Side-chain swaps in a minibinder for the Nocardioides tail terminator

The target is the tail terminator protein from Nocardioides.

Target sequence: MPEISRRLVAVAVATRLVGVTNATGYVGKVSALSGLPGVTGTPDSPPVKSASDARVKPYFVLFPGAGTPGPETDLGDSVVDLDLPFQLTVAGGDLYDVLALADRVHAALHRWAPVVDGHQCGPLRVPPGYAPGVVLTDRDFTPHRLYTPLQYQLTAHT

Starting binder sequence: SREEAYRELYSAVRQAIEQGYTEEQLENSENFLFFMAQLLGDEFSREEVKEVIREVYREHRRR

In silico complex, binder last:
């Protein structure tokens, strides 16, 4: 039974991001998971670089979206396609860490197409009309963190 | 369920193979192990994830 799996496509995107090194990758939220080495933090207190450097360690959070169905084909064959959005919030303890991580995330995702069995996926790209925002500061917590959202989308067909 | 978690883990390792990661890279990737923990919850331990990595890479080498 052929259908688009949002989960399988999201897994492919997350797997691509495994190669973004020198940063911690999260899906959905900053979290600590007992029993896994090197993973700590909560949304209010993300990991820091070290005991002697209390700046926030660079991290990103992947937010896969549910997507919207694409237009039906007019060629007499109804093909359900799906526009799948992916947001990456890129964060860190200083501006240049955030910009460098944003560059690495962009290099990993921009114009890369997942290969998922039973799916025809187009490349990830910045959504039309999306303007990159400034890097924002979250001063509600110590240590401060800087962050910026990145947006991508792809189309998928079965 | 553990069956669903296994299928997700299998799929993720197949994705890593497709994307050109080596078995050693994946077993030693804290990002990959962390992503699996996030997706699978408590269904698989770190060692069980590594065992599945080895199994799927072995299967792939047999073609």
């Amino acid at each position: 039974m052929p259908e688009i799996s949002r989960r399988l496509v999201a897994v492919a995107v997350a797997t691509r991001l495994v190669g973004v090194t020198n940063a911690t990758g999260y899906v959905g939220k900053v979290s600590a998971l007992s029993g896994l080495p090197g993973v700590t933090g909560t949304p209010d207190s993300p990991p820091v670089k070290s005991a002697s450097d209390a700046r926030v360690k660079p991290y990103f959070v992947l937010f896969p979206g549910a997507g919207t169905p694409g237009p039906e084909t007019d060629l007499g064959d109804s093909v359900v396609d799906l526009d799948l959005p992916f947001q990456l919030t890129v964060a860190g303890g200083d501006l240049y860490d955030v910009l460098a991580l944003a560059d690495r995330v962009h290099a990993a995702l921009h114009r890369w197409a997942p290969v998922v069995d039973g799916h025809q996926c187009g490349p990830l790209r910045v959504p039309p009309g999306y303007a990159p925002g400034v890097v924002l500061t979250d001063r509600d917590f110590t240590p401060h963190r800087l962050y910026t959202p990145l947006q991508y989308q792809l189309t998928a067909h079965t | 369920s553990r069956e669903e978690a296994y299928r997700e883990l299998y799929s993720a390792v197949r994705q890593a193979i497709e994307q050109g990661y080596t078995e050693e890279q994946l077993e030693n990737s804290e990002n990959f192990l962390f992503f699996m923990a996030q997706l699978l919850g408590d269904e698989f331990s770190r060692e069980e994830v590594k065992e599945v990595i080895r199994e799927v890479y072995r299967e792939h080498r047999r073609r």

All structures and binding effects described here come from computational prediction, not from laboratory measurement.

Trial 1. Swapping F to N at position 34, in the binder's third helix, is predicted to strengthen binding. The ring lay against target G25, Y26, L33, L36 and V39. Asparagine keeps only V39 but adds a hydrogen bond to the backbone of target T40, which may outweigh the lost packing. This variant becomes the working design.

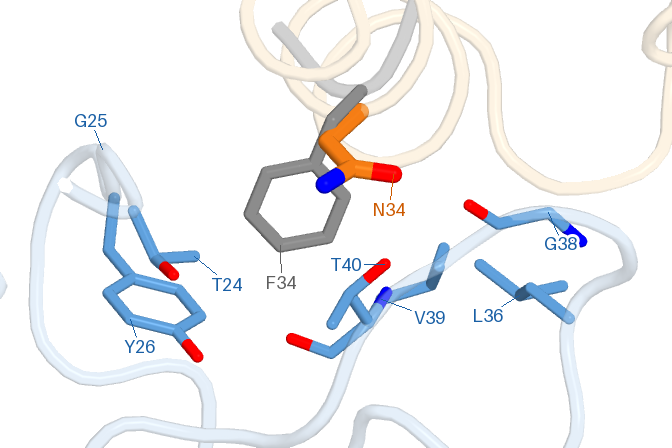
F to N at position 34 near target Y26, V39 and T40, with the old side chain gray, the new one orange and target residues blue. The close-ups each come from a single predicted structure, whose polar contacts are dashed; the discussion ignores those that don't recur across predictions.

Trial 2. S to M at loop position 29, with F to V at position 35, is expected to reduce affinity sharply. Methionine reaches target V18, but valine loses the ring's contacts with target A14, Y26 and V27. An underfilled hydrophobic patch is a likely cause, though either swap could contribute. Both are discarded.

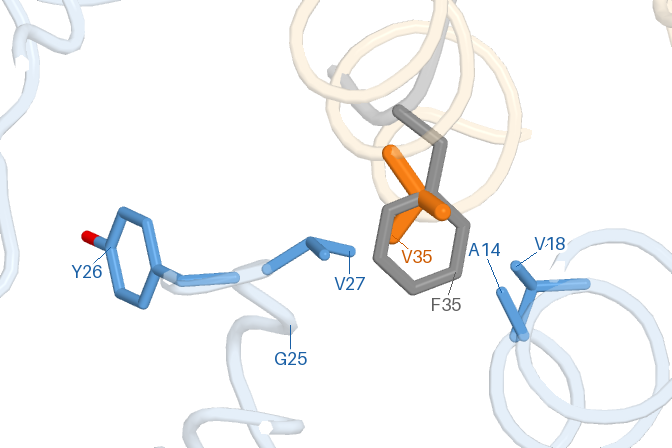
F to V at position 35, with target A14, V18, Y26 and V27.

Trial 3. With E to D at position 18 and Y to W at position 21, the design ranks about level. In the first helix, the shorter aspartate leaves target V115. In the following loop, tryptophan keeps target V18 but loses tyrosine's backbone hydrogen bonds to target T15, R16 and G19. The binder shifts and makes new contacts that may compensate. Neither swap is kept.

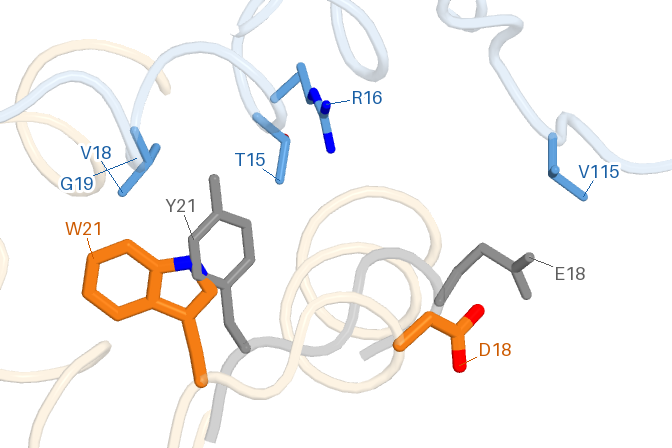
Y to W at position 21 and E to D at position 18, with target T15, V18 and V115.

Trial 4. A to Y at position 16 and A to F at position 37 are together predicted to weaken binding greatly. These helical alanines only grazed the target, the first at T15 and the second at L36, P37 and V39. The variant cannot be placed reliably, perhaps because one or both rings lack room, and it is dropped.

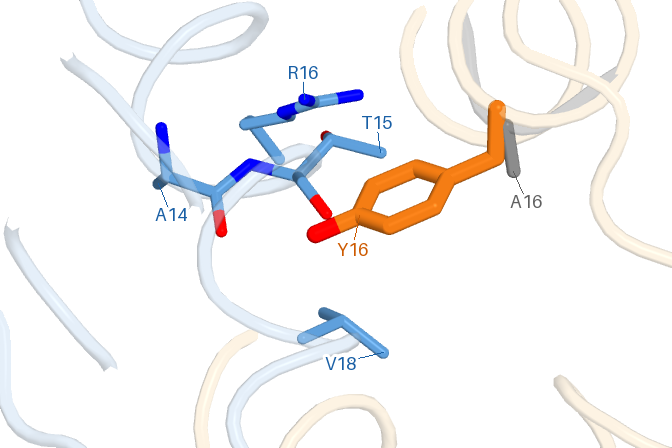
A to Y at position 16, overlaid on the earlier pose near target T15 and V18.

Trial 5. F to E at position 32, in the third helix, ranks far lower. Both side chains touch target V18, so the contacts alone do not explain the drop. Setting a charge against this hydrophobic surface probably costs hydration and replaces a good nonpolar match. F32 stays.

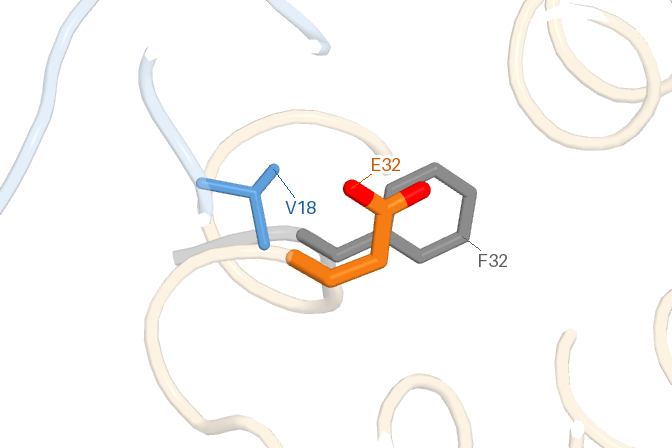
F to E at position 32, beside target V18.

Trial 6. Pairing E to D at position 18 with Q to W at position 19 leaves predicted binding essentially unchanged. Aspartate again loses target V115. Tryptophan lies against target T15, R16 and W112 as glutamine did, but without the backbone hydrogen bonds to target A12 and R16. Its broader surface may offset that loss. The working design stands.

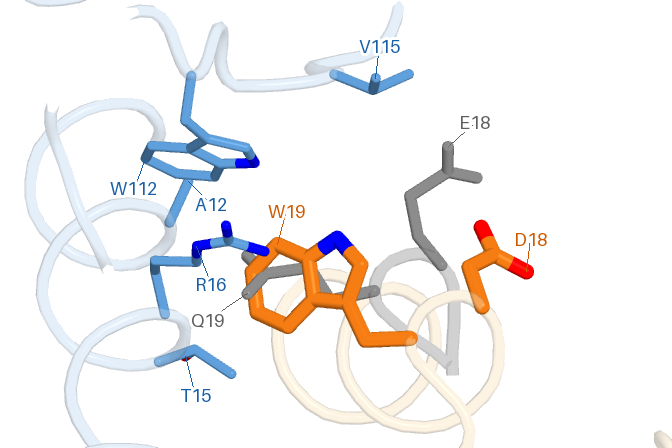
Q to W at position 19 and E to D at position 18, with target R16, W112 and V115.

Trial 7. S replaces F in the swap F to S at position 35, which is predicted to diminish binding severely. With no ring to cover target A14, V18, G25, Y26 and V27, no dependable binding mode emerges. This lone swap supports the view that F35 is a hydrophobic anchor, and the phenylalanine is retained.

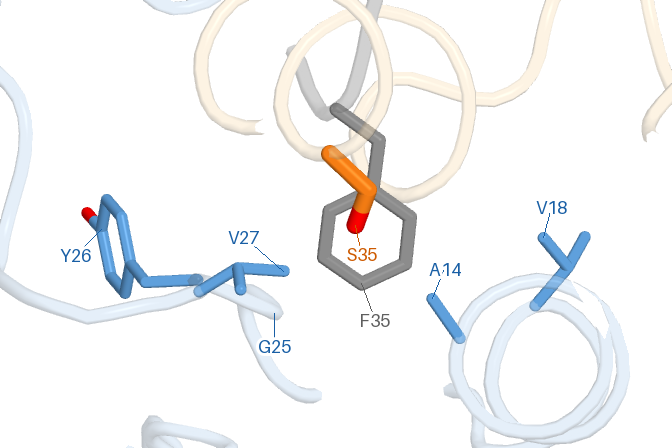
F to S at position 35, with target A14, V18, Y26 and V27.

Trial 8. L to E at position 39, in the third helix, makes little difference to expected affinity. Both side chains merely brush target R7, and glutamate forms no salt bridge with it. An opposite charge nearby seems insufficient on its own. L39 remains.

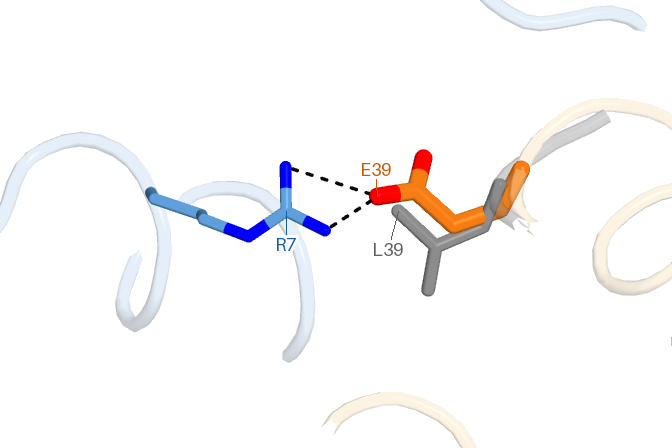
L to E at position 39, near target R7.

Trial 9. The design ranks lower with E to S at position 8, in the first helix. Glutamate lay against target R7 and formed a salt bridge with it, while serine offers only a hydrogen bond. A short neutral group appears to be a poorer partner for the arginine, so E8 is kept.

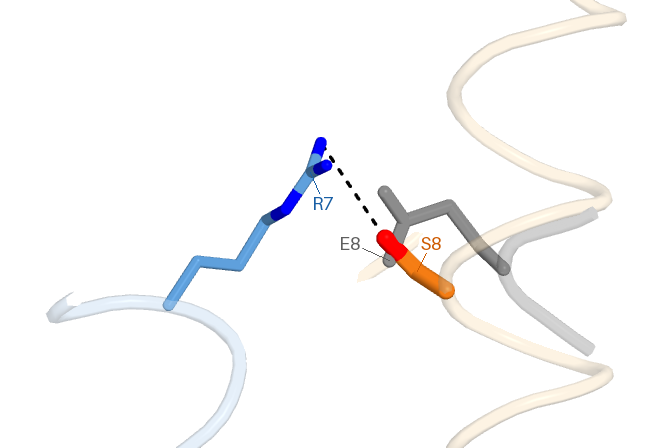
E to S at position 8, beside target R7.

Trial 10. S to H at position 29 is expected to reduce affinity. Histidine packs against target V18, which serine scarcely reached, but binder Q19 loses its contact with target W112 and its hydrogen bond to target A12. Methionine here also came with losses at Q19, suggesting that bulk in this loop unsettles the first helix. S29 stays.

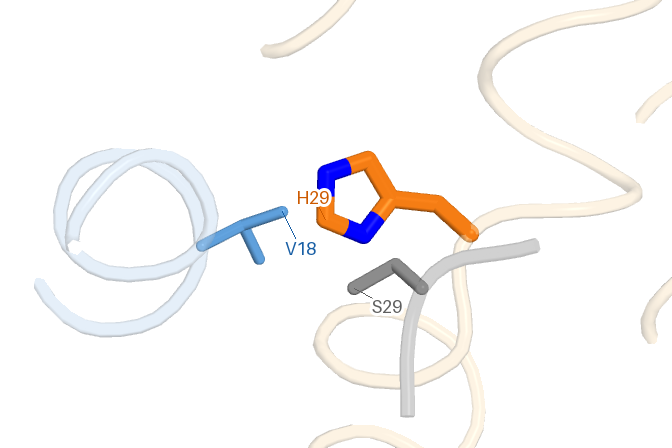
S to H at position 29, beside target V18.

Trial 11. Y to W at position 21, combined with Q to M at position 38, is predicted to weaken binding markedly. Tryptophan again loses tyrosine's hydrogen bonds. In the third helix, methionine touches target Y26, V27 and V39 but cannot reproduce glutamine's bond to the target V27 backbone. Since W21 was tolerated in trial 3, suspicion falls on M38 or the combination. Both are set aside.

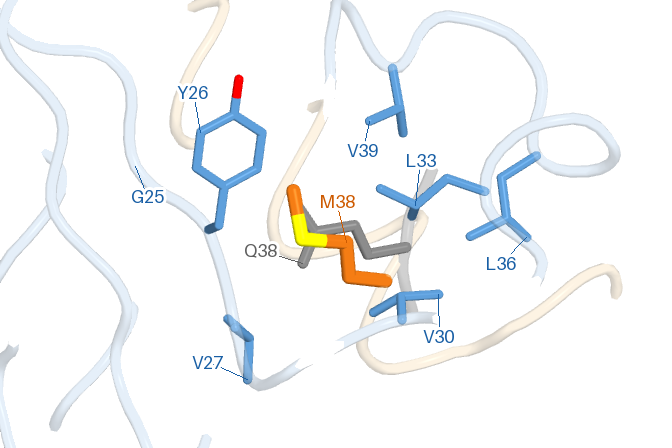
Q to M at position 38, with target Y26, V27, L33 and V39.

Trial 12. A to E at position 12, in the first helix, ranks much lower. Alanine sat just within reach of target V11 and T15, and with glutamate the binder's placement becomes uncertain. A longer, charged side chain probably suits this close, largely nonpolar spot poorly. Binder A12 is retained.

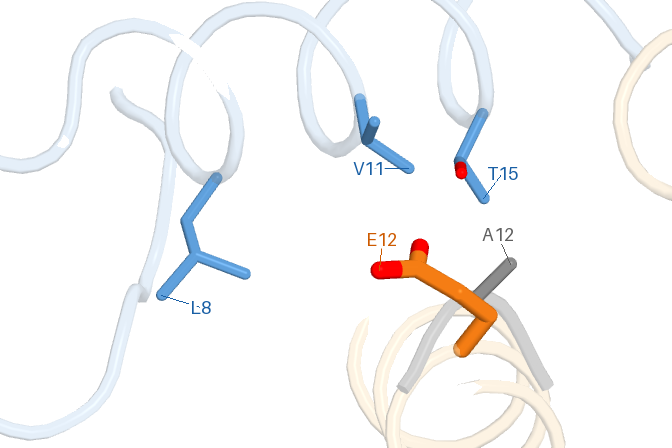
A to E at position 12, with target L8, V11 and T15.

Trial 13. Predicted binding holds steady with A to V at position 16 and Y to I at position 21. Valine, like alanine, only skims target T15. Isoleucine gives up tyrosine's hydrogen bonds and hardly reaches target V18. New contacts, including binder A12 against target T15, may make up the difference. Neither swap is carried forward.

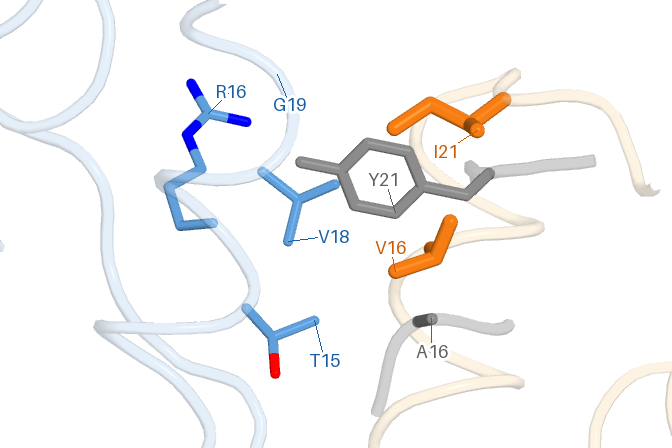
Y to I at position 21 and A to V at position 16, with target T15, R16, V18 and G19.

Trial 14. F to Q at position 32 and L to R at position 39 together bring a steep fall in expected affinity, and no convincing complex forms. Glutamine removes the ring from target V18, echoing trial 5, while arginine puts a positive charge near target R7. Either could be responsible, and both are discarded.

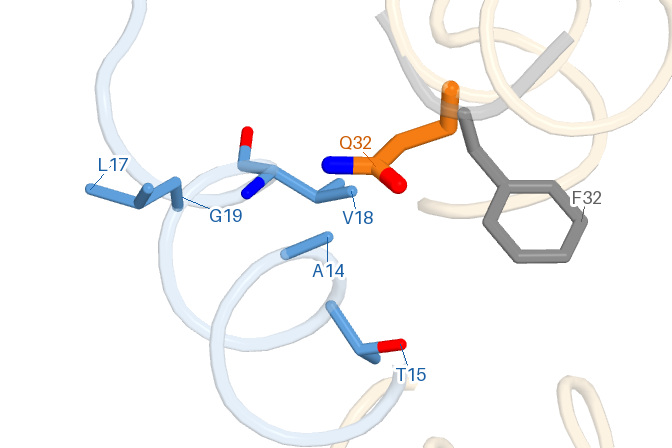
F to Q at position 32, overlaid on the earlier pose near target T15 and V18.

Trial 15. E to K at position 8 is predicted to diminish binding greatly. The salt bridge to target R7 disappears, lysine finds no lasting partner, and the binder moves. Repulsion between like charges would explain why this costs more than serine did. E8 stays.

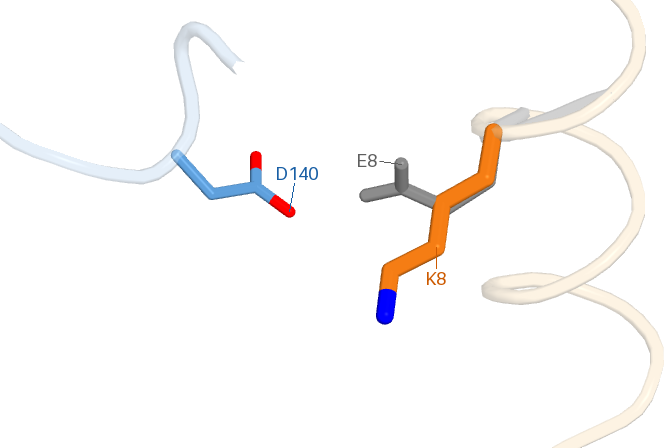
E to K at position 8, with the old binder overlaid on the new pose and target D140 drawn.

Trial 16. E to D at position 30, with R to P at position 46, is predicted to boost binding. In the third helix, glutamate hardly reached target T40, whereas aspartate rests against target V39. In the fourth, proline trades arginine's hydrogen bond to the target G38 backbone for packing on target L33 and L36. A closer fit to this hydrophobic loop may explain the gain, though the swaps cannot be credited separately. Both enter the working design.

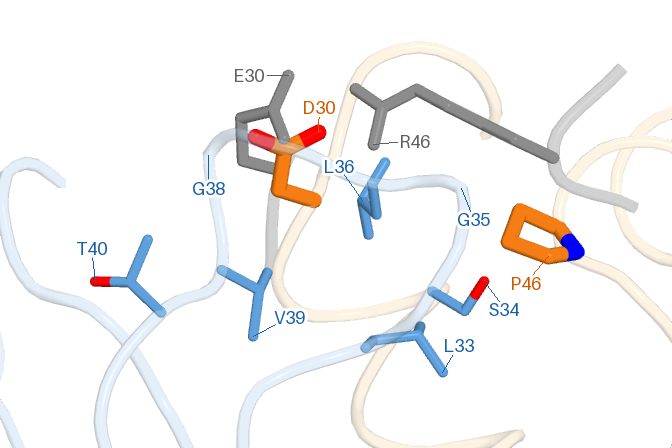
R to P at position 46 and E to D at position 30, with target L33, L36 and V39.

Trial 17. Q to I at position 15, in the first helix, is expected to enhance affinity. Isoleucine keeps target A12 but gives up target T15 and a hydrogen bond to the target V115 backbone. Meanwhile binder L39, L40 and P46 gain contacts with target A10, R7 and G35, respectively. The nonpolar side chain may let the whole binder seat better. I15 joins the working design.

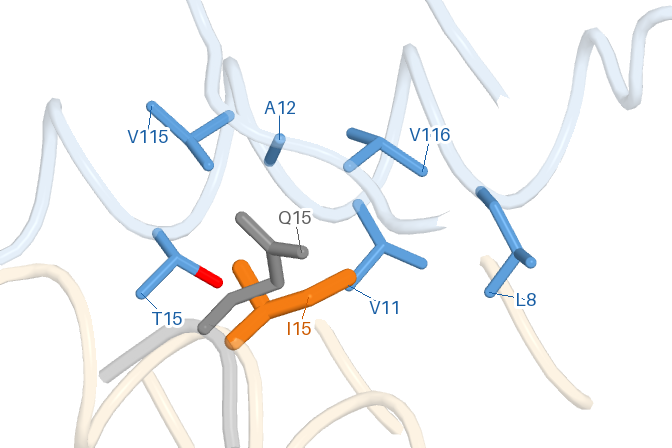
Q to I at position 15, with target V11, A12, T15 and V115.

Trial 18. E to K at position 18 ranks about the same. Glutamate sat near the like charge of target D117, and now both lysine and binder R14 form salt bridges with it. The contacts do not explain the lack of gain, although water-exposed salt bridges often add little. E18 remains.

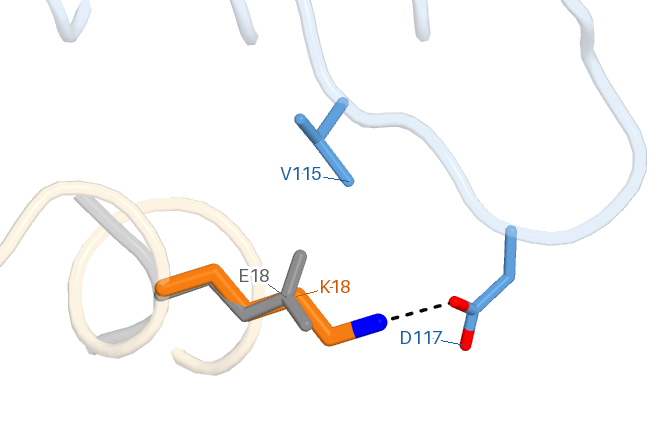
E to K at position 18, with target V115 and D117.

The best design is the one from trial 17, carrying I15, D30, N34 and P46. It ranks far higher than the starting binder, and its interface is predicted with confidence.

Final binder sequence: SREEAYRELYSAVRIAIEQGYTEEQLENSDNFLNFMAQLLGDEFSPEEVKEVIREVYREHRRR

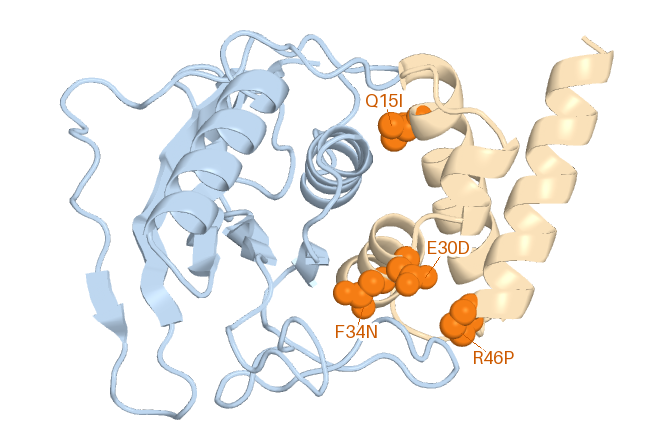
The final complex, with the target pale blue, the binder pale orange and the side chains that differ from the start as orange spheres.

For this target, the predictions favor a binder with an aromatic core: F35 over target A14, L17, V18, G25, Y26, V27 and F60, and F32 against target V18. Around it they favor an acidic residue at position 8 for target R7, a nonpolar one at 15 against target A12, and polar side chains at 34 and probably 38 that hydrogen-bond to the target backbone. Binder D30 and P46, as a pair, suit the target loop from L33 to V39. Binder Q19 and Y21 also bond to the target backbone, but they and position 18 tolerate some replacements.

The predictions argue against shrinking F35, making position 32 polar, placing a positive charge at 8 or glutamate at 12, enlarging position 29, and putting rings at both 16 and 37.